Client: My target is Caul_0018, a putative NADH dehydrogenase/NAD(P)H nitroreductase from Caulobacter sp.: MAKLDTAALNQLFTQARTRNGWSDQPIPEAVLRELYDLVKFGPTAANTTPARFVFVQSPEAKARLAALSSGSNGPKILQAPVTVIVGYDLDFPETLDKLFPNAPGAKNWFGDPVAKEVGALRNSSLQGGYFILAARALGLDVGPMSGFDNAGVDKEFFAGTNIKSNFIASIGYGTEEGLFPRNPRLDFEEAARII

My starting design is an 84-residue minibinder: MSKAEKFLNKFFGGKDGKMSKKSKEYFELFKEVLEEDLENGELPEESLNKNYNGKFPSEEAKKAFLKSMRRFAKKLEELRKKKQ

The two are predicted to dock like this:
Amino acid sequence: MAKLDTAALNQLFTQARTRNGWSDQPIPEAVLRELYDLVKFGPTAANTTPARFVFVQSPEAKARLAALSSGSNGPKILQAPVTVIVGYDLDFPETLDKLFPNAPGAKNWFGDPVAKEVGALRNSSLQGGYFILAARALGLDVGPMSGFDNAGVDKEFFAGTNIKSNFIASIGYGTEEGLFPRNPRLDFEEAARII
Amino acid sequence: MSKAEKFLNKFFGGKDGKMSKKSKEYFELFKEVLEEDLENGELPEESLNKNYNGKFPSEEAKKAFLKSMRRFAKKLEELRKKKQ
Repeated sequence: MAKLDTAALNQLFTQARTRNGWSDQPIPEAVLRELYDLVKFGPTAANTTPARFVFVQSPEAKARLAALSSGSNGPKILQAPVTVIVGYDLDFPETLDKLFPNAPGAKNWFGDPVAKEVGALRNSSLQGGYFILAARALGLDVGPMSGFDNAGVDKEFFAGTNIKSNFIASIGYGTEEGLFPRNPRLDFEEAARII
Repeated sequence: MSKAEKFLNKFFGGKDGKMSKKSKEYFELFKEVLEEDLENGELPEESLNKNYNGKFPSEEAKKAFLKSMRRFAKKLEELRKKKQ
């Protein structure tokens, strides 16, 4: 399997920037469906796939999400063609007979509620990382955000479920608005070692 | 500066010279909606005091602000249709 070329790596990583301003160009529903079809192959422990996605597109739904978001994030949500709520479903074990059939009874591995929620948050964050990469691979810009009222969003968008919000991400065709010079990164020796 | 304008400066960062054309458009439309709803009593002033994470001081303040936001969204959609 060959290494991706420089153009692909630039699009996914080295030249990709979190965007804070958005053009009016809509995202076709077929692209949103293709995005999910890529994201669903992201790895999770035991194929638990706890992430749940709400693609917030209508002006009314955007207004509700923006109202529950920080002052700096609300305008971004109103402007973006779609903002996605990435949640995690604490009922994820109920899917494991279907999604992990090679280990009958895997749904029973998650009896400790603290460990279950830690695992759901961890694995939905892995799926969230794949979501960002998949969106960029399809030519979309992404603006992830965590400045919102989690409990408020859960009540407003996940009522009657055991889904909790992890983070939100605007997607679309970004502009230069609010785009500052790239912040520095830690060197390998600061964040990693080989042993 | 009106109460709505003070709130919107915090919401949009208050940097008119640094805003895109689209952000300035949103600012002015939202200001109009908030000033109307404050004046007619549909929006209490406390609704403008939500915290950094978007939490409101009361459920009543939240409900009123959500109503104003839905009105803003409707007006924004109408404005975009006229431009198309």

Where does it sit?

Consultant: Mainly against the target's helices and loop from Pro59 to Gln79, which binder Phe11, Phe12, Tyr26 and the third helix cover. Around them lie the target's acidic Asp24, Asp149, Glu156 and Glu177. All structures and binding effects here come from computation, not measurement. Each mutant is compared with the template, the best design so far.

Client: Binder Asn51, in a loop, has no stable contact, while Lys62, in helix 3, touches target Leu68 near the like-charged Lys155. Is binding better after N51D with K62R, or not?

Consultant: Not better; it is predicted to be about the same, so the template stays. Asp51 makes no lasting contact either. Arg62 adds a salt bridge to target Glu156, but hydrogen bonds to target Trp22 and Glu177 disappear elsewhere, perhaps cancelling the gain.

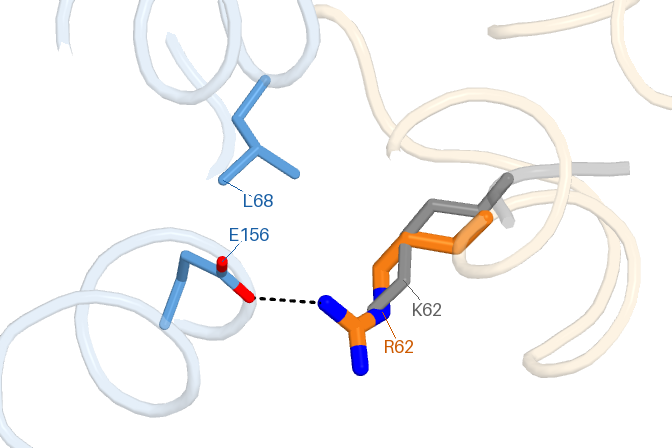
K62R beside target Leu68 and Glu156, with the old side chain gray, the new one orange and target residues blue. Dashes in these pictures mark polar contacts in a single prediction; only those that persist from model to model count as bonds in the text.

Client: The binder's loop residue Ser20 hydrogen-bonds to target Glu177, and its Tyr26, in helix 2, rests on target Leu78 and Gln79. S20D with Y26L would impair recognition. True?

Consultant: True, predicted recognition is severely impaired, and no reliable placement emerges. Aspartate may repel Glu177, and leucine may cover less surface than the ring, but the effects cannot be separated.

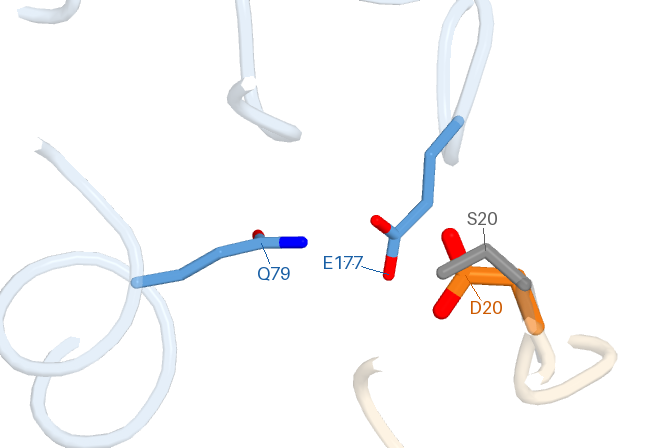
S20D with target Gln79 and Glu177.

Client: Binder Ser23, in helix 2, hydrogen-bonds to target Glu177, and Arg70, in helix 3, touches target Glu60. What do S23Q and R70E do to affinity?

Consultant: Probably reduce it, by the prediction. The pose is too uncertain to give contacts, though a glutamate facing Glu60 could be repelled.

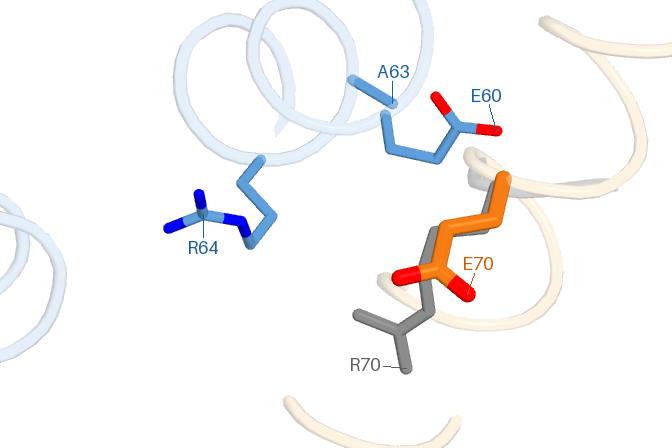
R70E with target Glu60, Ala63 and Arg64.

Client: Again, binder Ser23 bonds to target Glu177 and Lys62 touches target Leu68. What would you expect S23N with K62R to do to binding strength, if anything?

Consultant: I would expect it to strengthen greatly, and this mutant becomes the template. Asn23 hydrogen-bonds to target Gln79 as well as Glu177, which suits an amide that can donate and accept. Arg62 bridges to target Glu156. Since K62R brings no net gain alongside N51D, Asn23 may be the difference, but neither mutation appears alone.

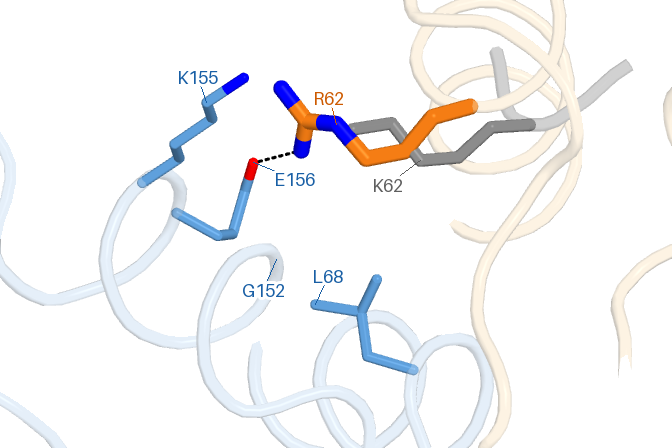
K62R with target Leu68, Gly152, Lys155 and Glu156.

Client: Neither binder Asp16, in a loop, nor Phe30, in helix 2, touches the target consistently. Your verdict on D16K with F30L: a help, a hindrance, or neither?

Consultant: A predicted help, and both join the template. The new residues make no steady contact either, so the contacts do not explain it. A more positive binder might suit this acidic site.

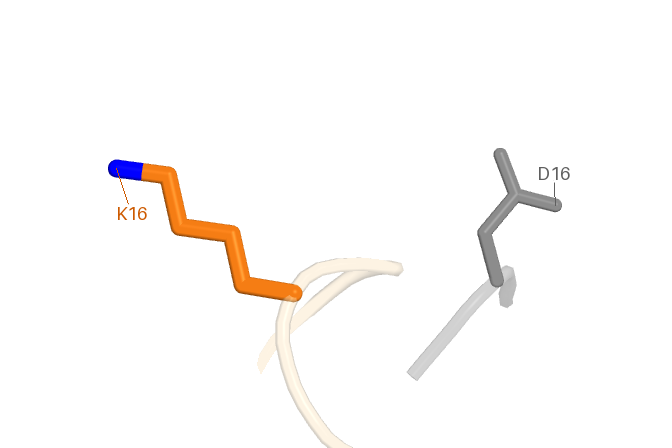
D16K, with the old binder laid onto the new pose and no target residue close enough to draw.

Client: Binder Ser20 now only grazes target Gln79 and Glu177, while Arg62 touches target Leu68 and pairs with Glu156. Is binding better after S20H with R62I?

Consultant: No, it is predicted to be far worse, with no dependable pose. Isoleucine cannot form the salt bridge, and histidine may be too bulky for its loop; either could be responsible.

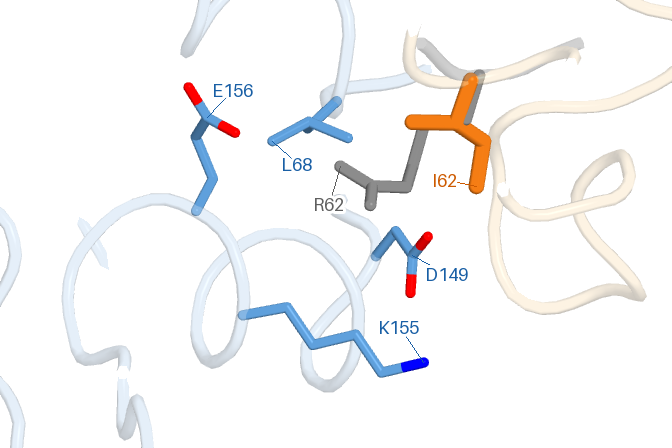
R62I with target Leu68, Asp149, Lys155 and Glu156.

Client: Binder Lys22, in helix 2, bridges to target Asp24, bonds to Trp22's backbone and touches Gln79. Binder Arg70 bridges to target Glu60 and Glu156 and lies against Arg64. K22Y with R70Y would impair recognition. True?

Consultant: True, modelled recognition suffers greatly. Tyr22 hydrogen-bonds to Asp24 and touches Gln79, and Tyr70 rests on Glu60, but their salt bridges are gone. Neutral rings may be a poor exchange for positive charge at one or both positions.

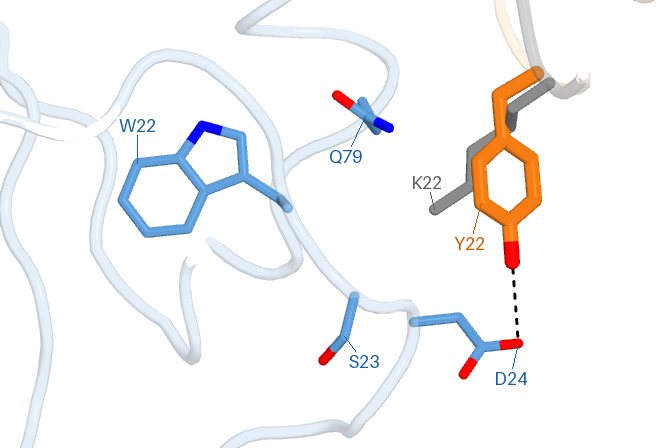
K22Y with target Trp22, Ser23, Asp24 and Gln79.

Client: Binder Gly54, in a loop, skims target Ala67 through Ser70 and Asp149, while Arg62 pairs with target Glu156. What do G54P and R62K do to affinity?

Consultant: They sharply reduce predicted affinity. Pro54 presses against target Leu68 through Ser70, Phe148 and Asp149, and Lys62 gives up the bridge while sitting near target Lys155. Proline may crowd or distort a close-fitting loop, though the lost bridge could matter too.

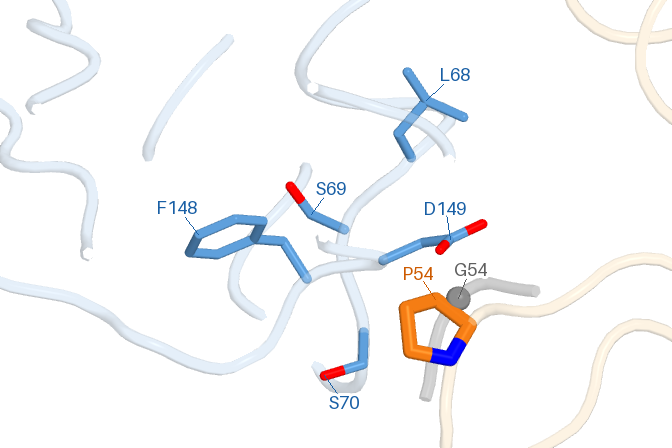
G54P with target Leu68, Ser69, Ser70, Phe148 and Asp149.

Client: Take that same lightly touching Gly54, and binder Arg70 with its bridges to target Glu60 and Glu156. What would you expect G54Y with R70Q to do to binding?

Consultant: Weaken it greatly, as computed. Tyr54 meets target Ser70 and Gly147 through Asp149, while Gln70 exchanges the bridges for a hydrogen bond to Glu60's backbone. Binder Lys50 also loses its bonds to the target backbone, suggesting that the ring pushes the loop aside.

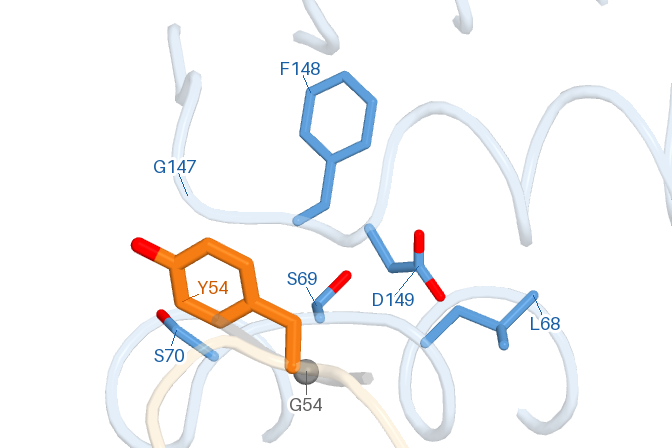
G54Y with target Leu68 through Ser70 and Gly147 through Asp149.

Client: Binder Phe11, in helix 1, lies on target Ala66, Gly74 and Pro75, and Gly54 still skims the surface. Is F11I with G54L a help, a hindrance, or neither?

Consultant: A major predicted hindrance, leaving the binder's position unresolved. Every replacement of Gly54 so far accompanies a large loss, so I suspect there is little room there. Isoleucine, branched near the backbone, may also fit helix 1 poorly.

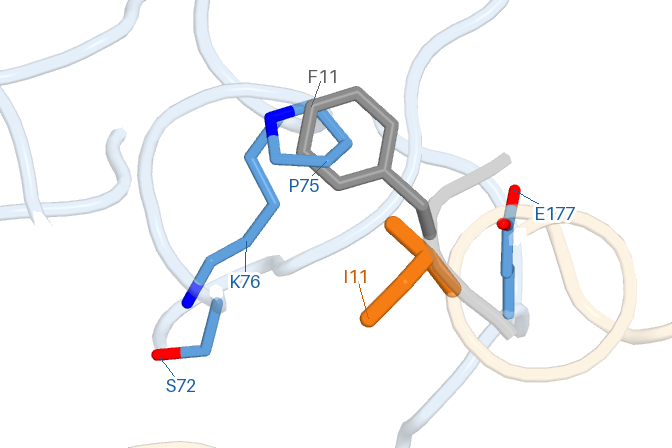
F11I with target Ser72, Pro75, Lys76 and Glu177, the old binder laid onto the new pose.

Client: The binder's loop residue Lys50 hydrogen-bonds to the backbone of target Ala67 and Ser69, and its Leu66, in helix 3, leans on target Arg64. Is binding better after K50S with L66K, or not?

Consultant: Not. The prediction is far worse. Ser50 loses contact, while Lys66 keeps Arg64 and bridges to target Glu156. Binder Arg70 loses its own bridge to Glu156, so the lysine may merely compete for a partner already taken.

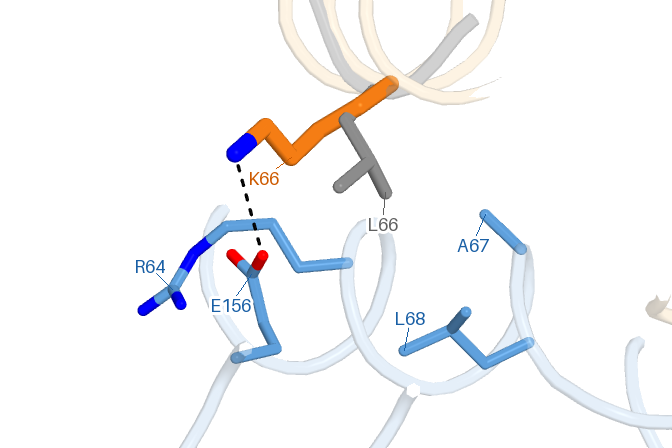
L66K with target Arg64, Ala67, Leu68 and Glu156.

Client: Binder Phe12, in helix 1, touches target Pro75. Tyr26 covers target Leu78 and Gln79 and hydrogen-bonds to Leu78's backbone. F12V with Y26F would impair recognition. True?

Consultant: True, and badly, in the prediction. Val12 has no stable contact, Phe26 keeps the packing without the hydrogen bond, and the binder shifts. The ring at 12, the hydroxyl at 26, or both probably help hold it in place.

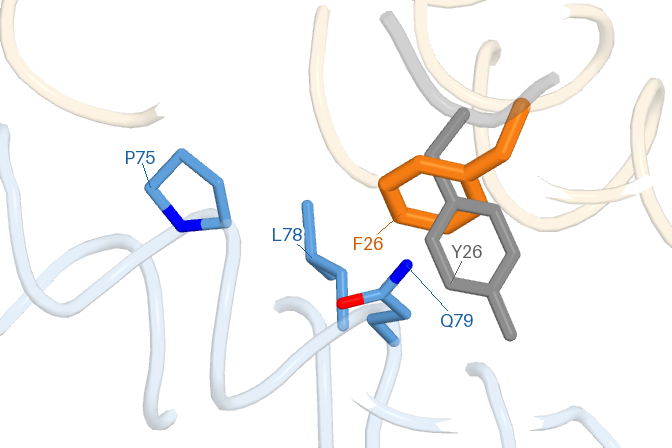
Y26F with target Pro75, Leu78 and Gln79, the old binder laid onto the new pose.

Client: Tyr26 has those same contacts, and binder Met69, in helix 3, sits on target Ala63 and Ala67. What do Y26K and M69Y do to affinity?

Consultant: Computed affinity falls steeply, and no convincing arrangement appears. Lysine lacks the flat ring that covers Leu78, and tyrosine may be too large to lie against those alanines.

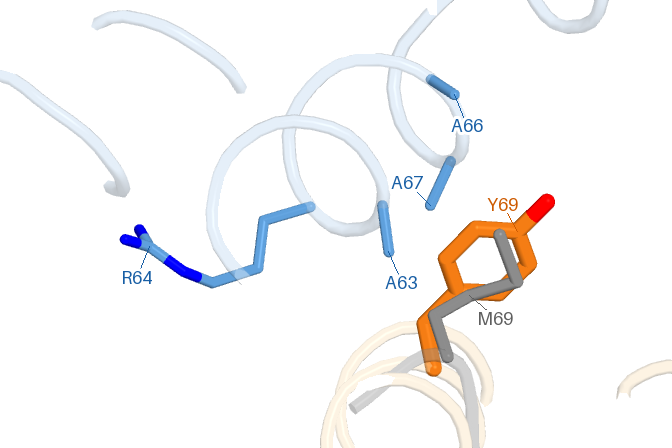
M69Y with target Ala63, Arg64, Ala66 and Ala67.

Client: Binder Lys55, in a loop, touches target Asp149, and Arg70 bridges to target Glu60 and Glu156. What would you expect K55S with R70F to do to binding, if anything?

Consultant: Next to nothing is predicted, so the template stays. Ser55 still touches Asp149, and Phe70 lies on target Glu60 and Arg64. The bridges from position 70 seem dispensable here, perhaps because their loss comes with less repulsion from Arg64.

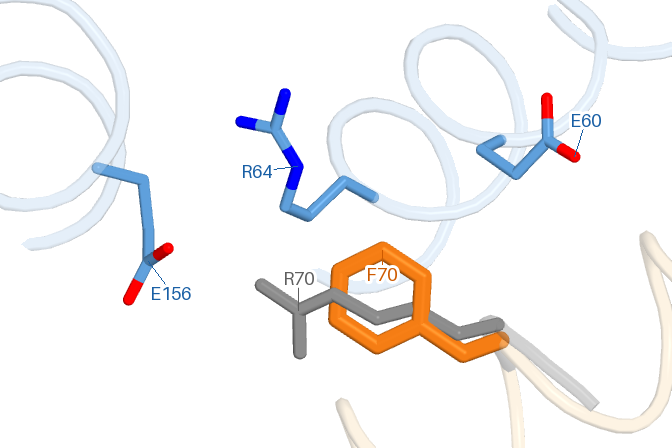
R70F with target Glu60, Arg64 and Glu156.

Client: Binder Lys22 holds target Asp24 and Trp22, and Arg70 has its usual bridges. Your verdict on K22E with R70F: help, hindrance, or neither?

Consultant: A large hindrance, as modelled. Glu22 only brushes target Trp22 and Gln79, Phe70 touches target Glu60, and binder Asn23 loses its bond to Gln79. Because R70F is tolerated alongside K55S, the likelier cause is the charge reversal facing Asp24.

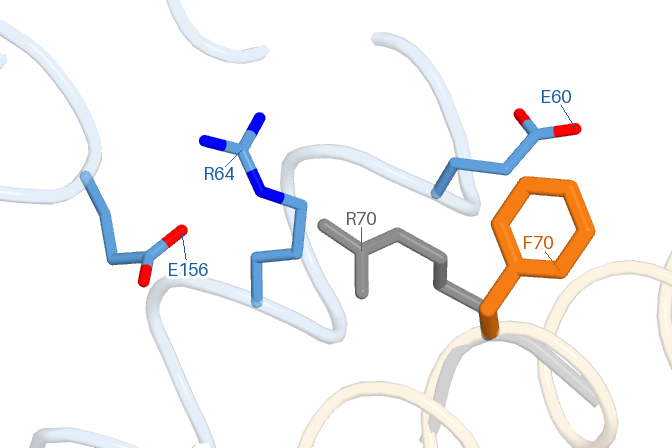
R70F beside target Glu60, Arg64 and Glu156.

Client: Binder Phe11 lies on target Ala66, Gly74 and Pro75, and Lys50 bonds to the backbone of target Ala67 and Ser69. Is binding better after F11M with K50P, or not?

Consultant: Better, yes, though the predicted gain is slight, and both are carried forward. Met11 keeps only Gly74, and Pro50 has no steady contact. However, binder Tyr52 now hydrogen-bonds to the backbone of target Ala66 and settles against Ser69 and Ser70. Proline may shape the loop to present Tyr52, but neither mutation can take sole credit.

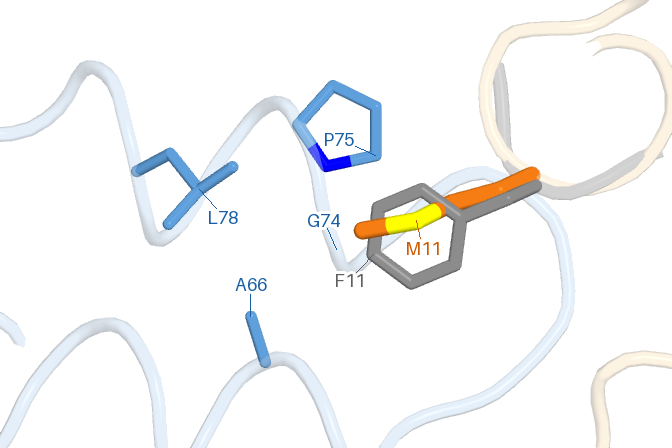
F11M with target Ala66, Gly74, Pro75 and Leu78.

Client: Which design is best overall?

Consultant: The one carrying F11M, D16K, S23N, F30L, K50P and K62R. It is predicted to be far better than the start, with a confidently modelled interface: MSKAEKFLNKMFGGKKGKMSKKNKEYFELLKEVLEEDLENGELPEESLNPNYNGKFPSEEARKAFLKSMRRFAKKLEELRKKKQ

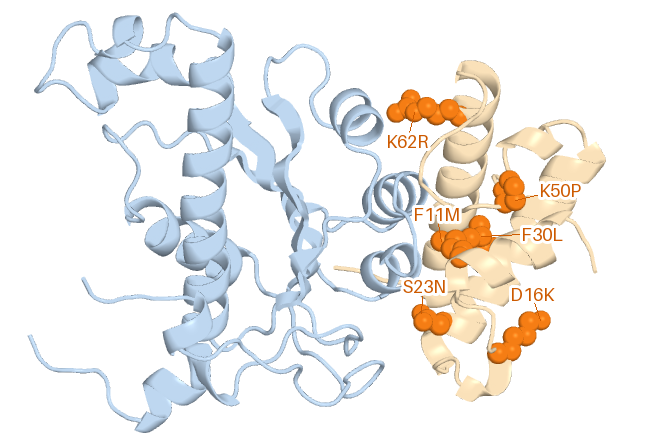
The whole final complex, target pale blue and binder pale orange, with side chains that differ from the start as orange spheres.

Client: So what does this target want from a binder?

Consultant: The mutations come in pairs, so individual preferences are inferences. The predictions favor positive side chains at particular acids: binder Lys22 at target Asp24, and Arg62 at target Glu156. They favor hydrogen bonds from Asn23 to target Gln79 and Glu177, and aromatic rings with Phe12 on target Pro75, Tyr26 on target Leu78 and Tyr52 along target Ser69 to Gly71. The binder's hydrophobic Phe65, Leu66, Met69 and Phe72 cover the target's helices.

Binder positions 11, 50, 55 and 70 allow some change, depending on the replacement and its companion. The predictions argue against replacing Gly54, removing the positive charge at 22, giving up Arg62 or Tyr26, and possibly adding charge at 66. Near Gly54 especially, they favor a close backbone fit over extra side-chain contact.